Substitutions in an antibody Fv against a Fusarium RanBP2-type domain-containing protein

The starting design was an antibody Fv modelled against the strands and loops of a RanBP2-type domain-containing protein from the Fusarium solani species complex. All structures and outcomes here were computed, and none was confirmed by experiment.

Target: MVKQKEIRDDHKKWRCMQMFRTEVRCYRYNDMDIKQCANCKAKRDAGDEAINANLDKIGKLDRVEKDGTEWWEYD

Starting design: VH: DVQLKQSGSSLVQPSQSLSVTCTVSGFSLTDYGVHWVRQSPGKGLEWLGVIYYDGKTDYNAAFISRLSITKDNSKSQVFFKMNSLQARDTAIYYCARGLGFESKRSPLLYWGQGTSVTVSS VL: DIQVTQTPSSLSASLGGKVTITCKTSQDVLNFFAWYQHKPGKGPRLLIHYADDLVPGIPSRFSGSGSGRDYSFSISNLEPEDIATYYCLQFFSGPTFGGGTKLEIK

Backbone model:
């Protein structure tokens, strides 16, 4: 499994997978240039999904380091 | 390309059963749920149910007693069966792809072409 | 069970004009809300999801807004291809479509 910092060319959006209410997962799609979800306001974090232009999942955010460096795992 | 192709139109007699097959391509049924929706003259669009990636189902409460959704992952097919049809069940029936894993709250992005079902005596 | 009331049930408008369709829900649906276009012989087409997020490839003359229980959808610069029936959908719990709005262009 390859985890990388480089953003794939087809990685256009991310889907927020954070819980923002009791038992309510967000699922909001966000453009890659924002790191705070437009729906629940959570910062992009581990478990969030990498999404292509067709709204298909193409990977996930594996981890975010303390300095903000993101590591993505593409499918 | 994502596609959902449905079996053709049906003429069904009252009290009989409807079966519709949705054959999918461009994605795996082990990754995405497939929803069923109908459009009728009296009620417009109605959500009927879903089969999730793992084979679990949820049904609209109004249809749960007569609706069964199953699938065959290896054949990329989803099977819709509704029993005891009446005239008010005359509608166009659609399958649609939801979001993948954890898609209980899912907009429906890709749709089949529809299956026209007429219930007449 | 979440009820969705869509108004109006039908519209007639001029080319180049603007129309607005509204939906009200019986409870807060936390922006799990979408708008569809439906033309005869085709499956419904998702235009907007999460209340205001335009689906890739959909023209920007389509727009959505709202939150809580009140959601709106607008088409500006109306074109002949916009003749269709439009539906809203809440997908927070037990997905529910609105009753639909038939758009005609005069």
């Amino acid at each position: 499994m390859v985890k990388q910092k480089e953003i794939r060319d087809d990685h256009k959006k991310w889907r927020c997978m954070q819980m923002f209410r009791t038992e309510v997962r967000c699922y909001r799609y966000n453009d890659m240039d924002i790191k705070q979800c437009a729906n629940c306001k959570a910062k992009r974090d581990a478990g969030d999904e990498a999404i292509n232009a067709n709204l298909d999942k193409i990977g996930k955010l594996d981890r975010v380091e303390k300095d903000g460096t993101e590591w993505w795992e593409y499918d | 390309d994502v596609q959902l192709k449905q079996s053709g139109s049906s003429l069904v007699q009252p009290s009989q059963s409807l079966s519709v097959t949705c054959t999918v391509s461009g994605f795996s049924l082990t990754d995405y749920g497939v929803h069923w929706v109908r459009q009728s003259p009296g009620k417009g669009l109605e959500w009927l149910g879903v089969i999730y990636y793992d084979g679990k189902t949820d049904y609209n409460a109004a249809f749960i007693s007569r609706l069964s959704i199953t699938k065959d992952n290896s054949k990329s097919q989803v099977f819709f069966k509704m029993n005891s049809l009446q005239a008010r069940d005359t509608a166009i029936y659609y399958c649609a792809r939801g979001l993948g894993f954890e898609s209980k709250r899912s907009p429906l992005l890709y749709w089949g072409q529809g299956t026209s079902v007429t219930v007449s005596s | 069970d979440i009820q969705v009331t869509q108004t109006p049930s039908s519209l007639s408008a001029s080319l180049g004009g603007k129309v607005t369709i509204t939906c009200k829900t019986s409870q807060d649906v936390l922006n799990f809300f979408a708008w569809y276009q439906h033309k005869p012989g085709k499956g419904p087409r998702l235009l907007i999801h999460y209340a205001d997020d335009l689906v890739p490839g959909i023209p920007s003359r389509f727009s959505g807004s709202g939150s809580g229980r009140d959601y709106s959808f607008s088409i500006s610069n109306l074109e002949p291809e916009d003749i269709a029936t439009y539906y809203c959908l809440q997908f927070f719990s037990g997905p529910t479509f609105g009753g639909g709005t038939k758009l005609e262009i005069k």

Binder residues are marked HC (heavy chain) or LC (light chain), and unmarked residues are the target's. Numbering is sequential along each chain.

At the start, HC Arg97 formed a salt bridge with Asp56, HC Tyr110 hydrogen-bonded to the Asn54 backbone, and HC Leu109 and LC Pro56 lay against Leu55. HC Leu99 and LC His49 met Tyr29. LC Leu30 touched Val24, LC Phe32 covered Val24 and Tyr27, and LC Tyr50 rested on Arg28, which formed a salt bridge with LC Asp52.

Mutant 1 was HC K56D + HC F101Y + HC E102Q + LC V55I. Of the old residues, only HC Glu102 reached the target, grazing Met17 and Tyr27. The mutant came out far ahead in the prediction and became the baseline. HC Tyr101 lay against Lys57 and hydrogen-bonded through its backbone to Arg15, while HC Gln102 brushed Tyr27 and LC Ile55 brushed Leu55. New hydrogen bonds joined HC Ser103 to Arg15 and LC Asn31 to Asn39, and the contacts of HC Arg97, HC Leu109 and HC Tyr110 disappeared. The interface had apparently shifted, though no single substitution could be credited.

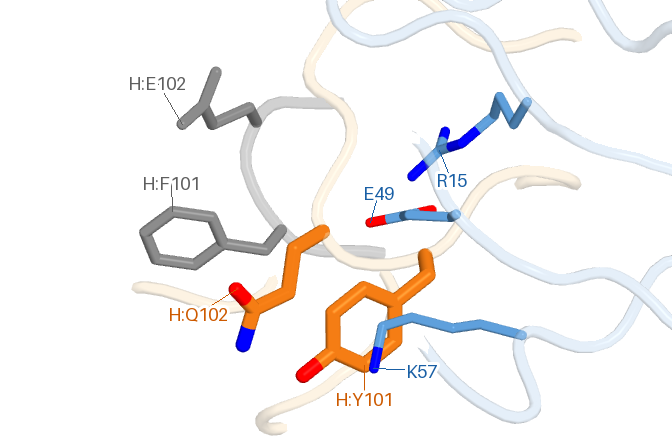
HC F101Y + HC E102Q near Arg15 and Lys57, with the old binder laid onto the new pose (old side chains gray, new orange, target blue). Here and below, any dashes link polar atoms that lie close in one sampled model; a bond that most other predictions lack is treated as absent in the text.

Mutant 2, HC Y101Q + HC S103D + HC R105Y + LC L30Q, replaced heavy-chain residues touching Arg15, Tyr27 and Lys57, and a leucine on Arg21 and Val24. It was computed to be strongly unfavorable. HC Asp103 gained a salt bridge with Arg15, but HC Tyr105 moved to Val24, LC Gln30 moved to Phe20, and LC Asn31 lost Asn39. The rearrangement probably outweighed the new charge pair.

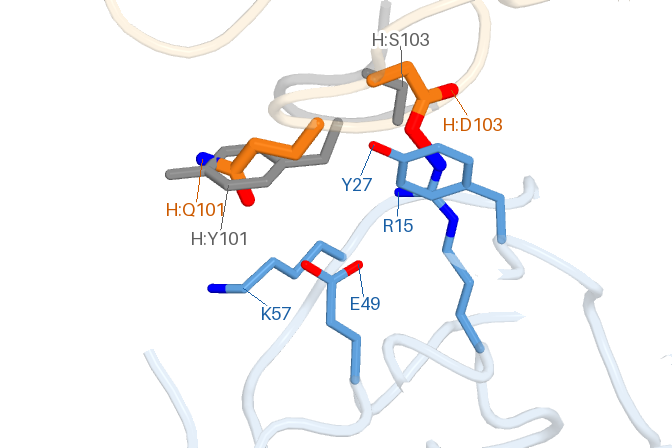
HC Y101Q + HC S103D with Arg15, Tyr27 and Lys57.

Mutant 3 carried HC Y101Q alone, replacing the ring on Lys57. It came out behind in the prediction. Glutamine kept the backbone bond to Arg15 but left Lys57, while HC Ser103 lost its Arg15 bond and HC Arg105 lost Tyr27. A ring here may help hold CDR-H3 in shape.

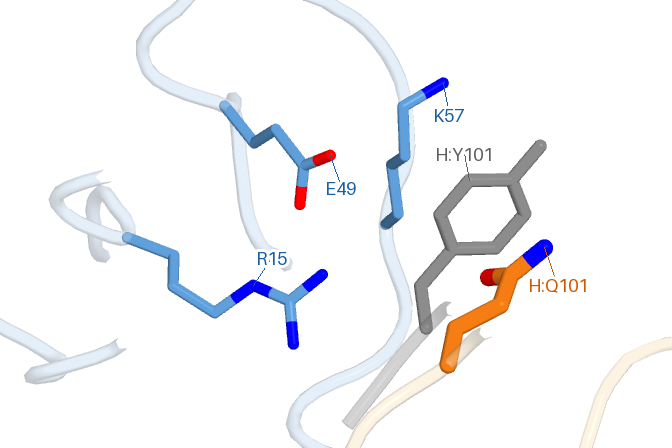
HC Y101Q beside Arg15, Glu49 and Lys57.

Mutant 4, LC F91Y, added a hydroxyl to a CDR-L3 residue with no consistent target contact. It was expected to enhance affinity greatly and became the baseline. The tyrosine also stayed off the target, but LC Tyr50 gained packing against Cys26. An indirect effect on the neighboring loops was plausible, although the contacts did not explain so large a gain.

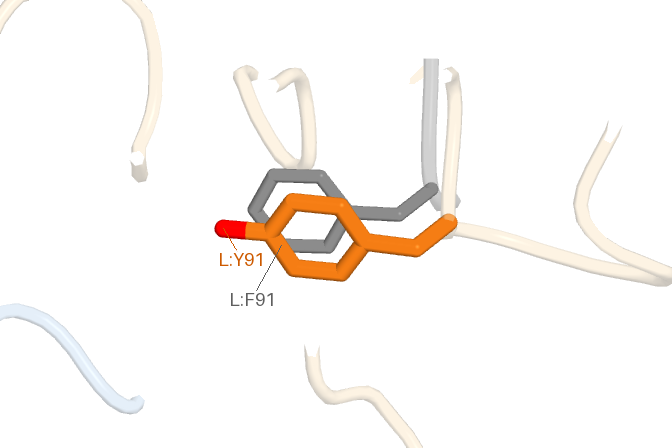
LC F91Y, with no target residue near enough to draw.

In mutant 5, HC Y53W + HC G98A + HC Y101H + HC L108P, only HC Tyr101 had been engaging the target, at Arg15 and Lys57. The prediction was essentially level, and the baseline stayed. Histidine kept both contacts, suggesting that another aromatic ring could serve, and the other positions remained unengaged.

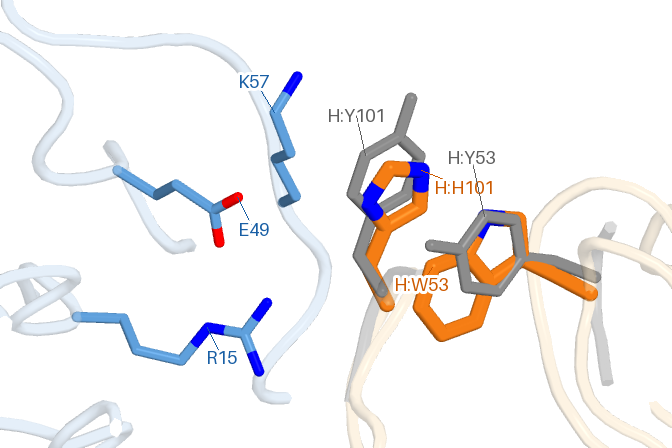
HC Y101H + HC Y53W, shown with Arg15 and Lys57.

Mutant 6 was HC G100E + HC S103D + LC F32M + LC D52S. The glycine had grazed Arg15 and Tyr29, the serine had bonded to Arg15, the phenylalanine had covered Val24 and Tyr27, and the aspartate had paired with Arg28. It fell far behind in the prediction and could not be placed reliably. Removing both a ring and a salt bridge may have contributed.

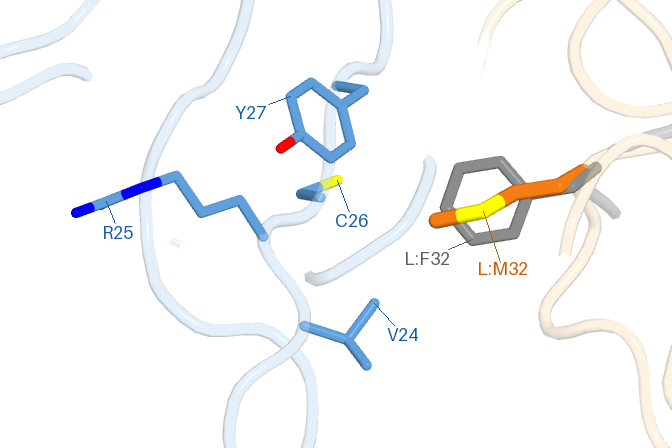
LC F32M with Val24 through Tyr27.

Mutant 7, LC N31T, replaced the amide hydrogen-bonded to Asn39. A large reduction in affinity was predicted. Threonine only skimmed Asn39, while LC Leu30 lost packing against Phe20 and LC Tyr50 against Cys26. The shorter, branched side chain probably could not reproduce the amide's bond.

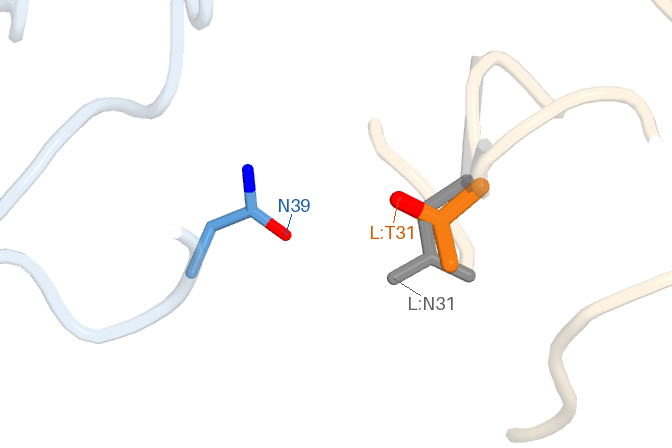
LC N31T next to Asn39.

Mutant 8, LC L30K, changed the leucine lying against Phe20, Arg21 and Val24. It was computed to be highly unfavorable, and its binding position was uncertain. A positive charge likely suited neither this partly hydrophobic patch nor its arginine.

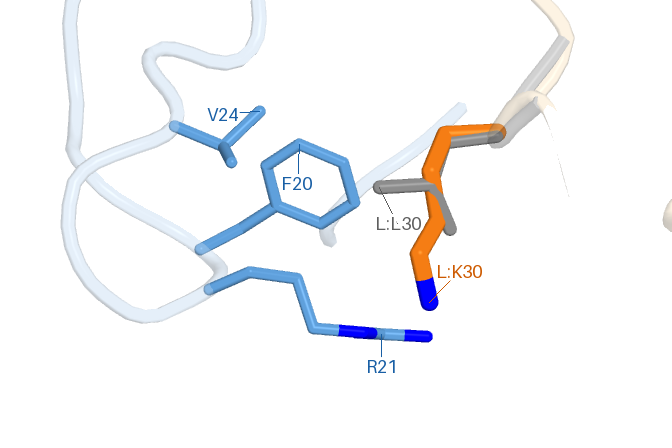
LC L30K laid onto the earlier pose, with Phe20, Arg21 and Val24.

Mutant 9, HC Y101F, removed the hydroxyl from the residue contacting Arg15 and Lys57. It was computed to be neutral, so tyrosine was retained. Both contacts persisted, implying that the hydroxyl was dispensable in this background.

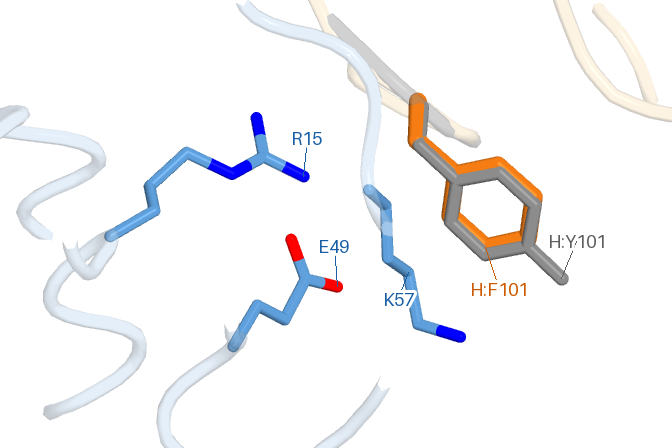
HC Y101F beside Arg15, Glu49 and Lys57.

Mutant 10 combined LC Y50R + LC D53T + LC I55L + LC F92N. LC Tyr50 had lain across Cys26, Tyr27, Arg28 and Asn39, hydrogen-bonding to Asn39 and the Cys26 backbone. LC Phe92 had met Val24, and the others had made glancing contacts. The combination came out far behind in the prediction, with no dependable pose. Exchanging a central ring for a positive charge beside Arg28 was one likely cause.

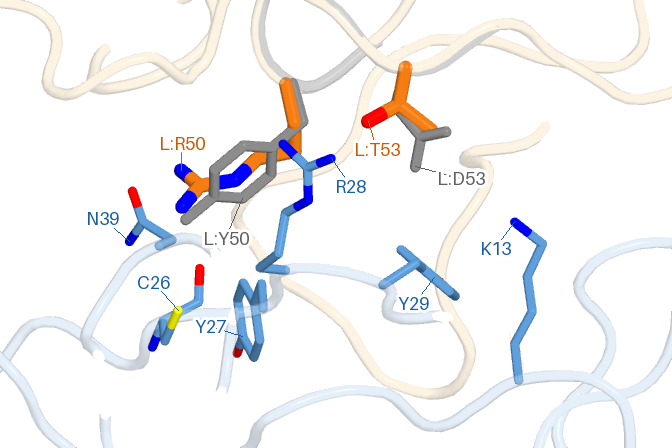
LC Y50R + LC D53T laid onto the earlier pose, with Cys26 through Tyr29 and Asn39.

Mutant 11, HC L99K + HC R105A + LC F32Q + LC H49A, altered residues that together covered Val24, Tyr27, Tyr29 and Leu55. It was expected to reduce affinity sharply. No trustworthy pose emerged, perhaps because small or polar replacements left these nonpolar surfaces poorly covered.

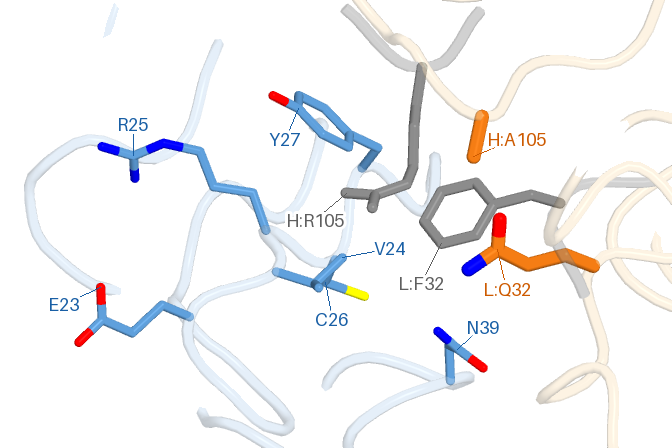
LC F32Q + HC R105A with Glu23 through Tyr27.

Mutant 12, LC F32H, exchanged the ring on Val24 and Tyr27 for an imidazole. The computed effect was very unfavorable, and the Fv's placement was unresolved. Aromaticity alone seemed insufficient, histidine being smaller and more polar than phenylalanine.

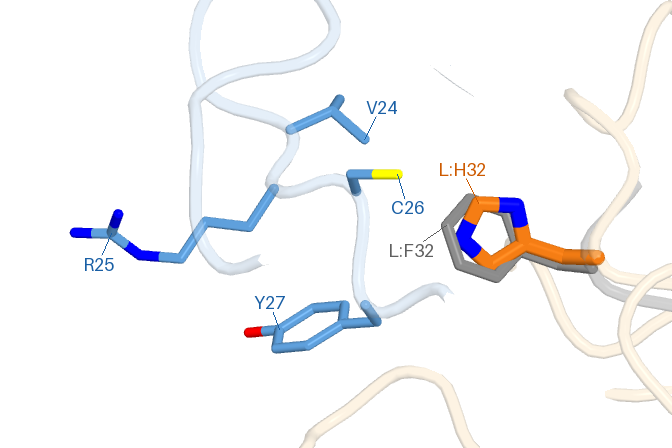
LC F32H with Val24 through Tyr27.

Mutant 13, LC F32M, put methionine at the same Val24 and Tyr27 contact. It came out behind in the prediction. Methionine only brushed Val24, Arg25 and Cys26 and lost Tyr27, suggesting that this site needed a flat ring as well as hydrophobicity.

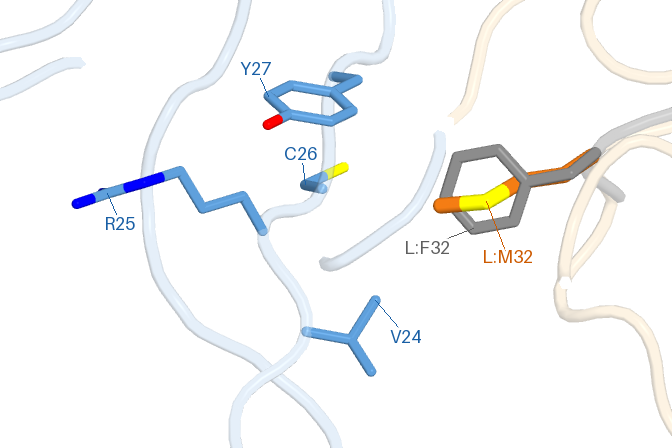
LC F32M beside Val24, Arg25, Cys26 and Tyr27.

Mutant 14 was HC S103E + HC R105G + LC D52Y + LC F92Y, at residues engaging Arg15, Tyr27, Arg28 and Val24, respectively. Predicted affinity dropped steeply, and no contacts could be assigned reliably. Losing the Arg28 salt bridge or loosening CDR-H3 with glycine could have played a part.

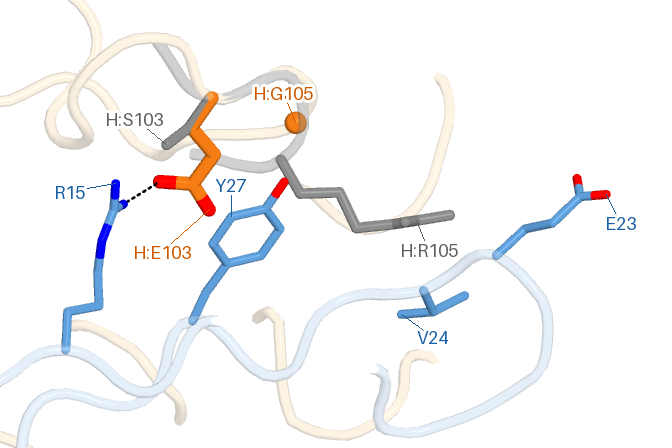
HC S103E + HC R105G with Arg15, Val24 and Tyr27.

Mutant 15, HC K104W + LC F32M + LC H49I + LC Y50D, replaced a lysine grazing Tyr27 and the rings against Val24, Cys26 through Tyr29, and Asn39. It was computed to be strongly unfavorable, without a settled pose. The loss of aromatic packing was a probable reason, and LC F32M had already been unfavorable alone.

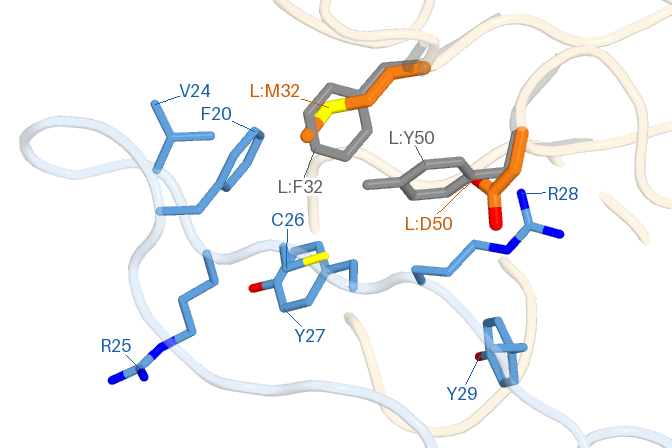
LC Y50D + LC F32M laid onto the earlier pose, with Val24 through Tyr29.

Mutant 16, LC D53G, removed a side chain that lightly touched Lys13, Arg28 and Tyr29. It came out far behind in the prediction. Glycine made no lasting contact, and LC Tyr50 lost its packing against Cys26. The aspartate may have complemented the nearby positive charges, or glycine may have made CDR-L2 too flexible.

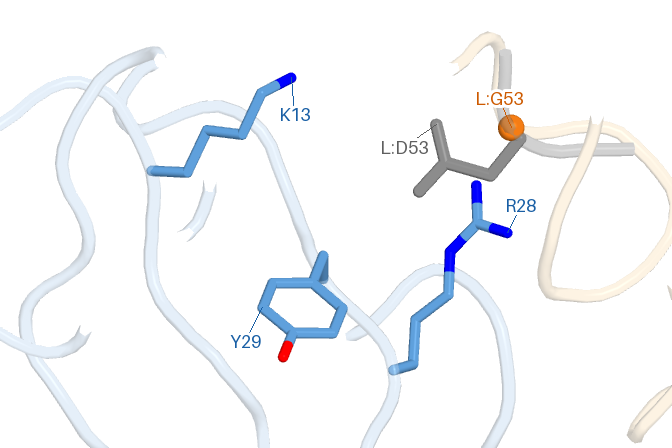
LC D53G near Lys13, Arg28 and Tyr29.

Mutant 17 was HC L99V + HC S103D + LC L30V + LC Y50L. HC Leu99 had touched Tyr29 and Leu55, HC Ser103 had bonded to Arg15, LC Leu30 had covered Phe20, Arg21 and Val24, and LC Tyr50 had spanned Cys26 through Arg28 and Asn39. It was expected to reduce affinity greatly. HC Asp103 formed a salt bridge with Arg15, but HC Val99 kept only Tyr29, LC Val30 only Arg21, and LC Leu50 only Tyr27 and Arg28. The smaller side chains probably gave up too much packing and hydrogen bonding.

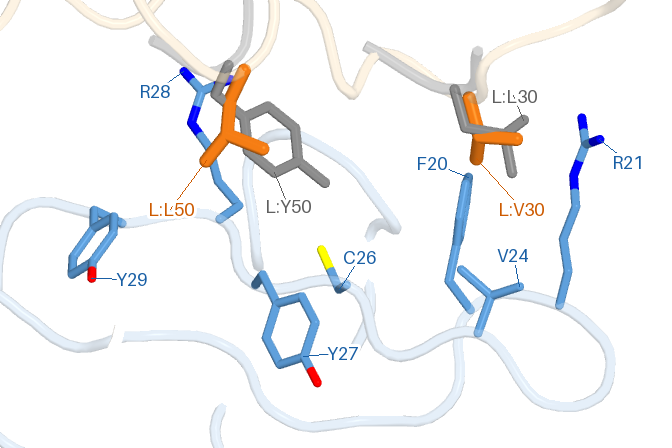
LC Y50L + LC L30V with Phe20, Arg21, Val24, Tyr27 and Arg28.

The best design was mutant 4, carrying HC K56D + HC F101Y + HC E102Q + LC V55I + LC F91Y. It came out far ahead of the start in the prediction, with a confidently modelled interface.

Final design: VH: DVQLKQSGSSLVQPSQSLSVTCTVSGFSLTDYGVHWVRQSPGKGLEWLGVIYYDGDTDYNAAFISRLSITKDNSKSQVFFKMNSLQARDTAIYYCARGLGYQSKRSPLLYWGQGTSVTVSS VL: DIQVTQTPSSLSASLGGKVTITCKTSQDVLNFFAWYQHKPGKGPRLLIHYADDLIPGIPSRFSGSGSGRDYSFSISNLEPEDIATYYCLQYFSGPTFGGGTKLEIK

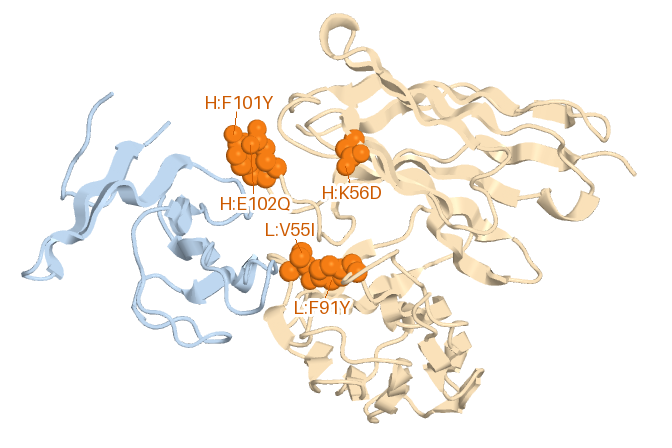
The final complex, with the target pale blue, the binder pale orange and the substituted side chains as orange spheres.

The predictions favored a binder that covered the target's Val24 to Tyr29 stretch with rings: phenylalanine at LC 32 and, on evidence from combined substitutions only, tyrosine at LC 50, supported by LC His49 and LC Phe92. Around these they favored hydrophobic LC Leu30, the amide of LC Asn31 for Asn39, aspartates at LC 52 and LC 53 near Arg28, and tyrosine at LC 91 despite its lack of target contact. In CDR-H3 they favored an aromatic residue at HC 101 against Lys57, with HC Leu99 on Tyr29 and Leu55, HC Ser103 bonded to Arg15, and HC Arg105 on Tyr27. They argued against lysine at LC 30, threonine at LC 31, a polar or flexible residue at LC 32, and glycine at LC 53. An acid at HC 103 appeared only in unfavorable combinations, so its own effect remained unknown.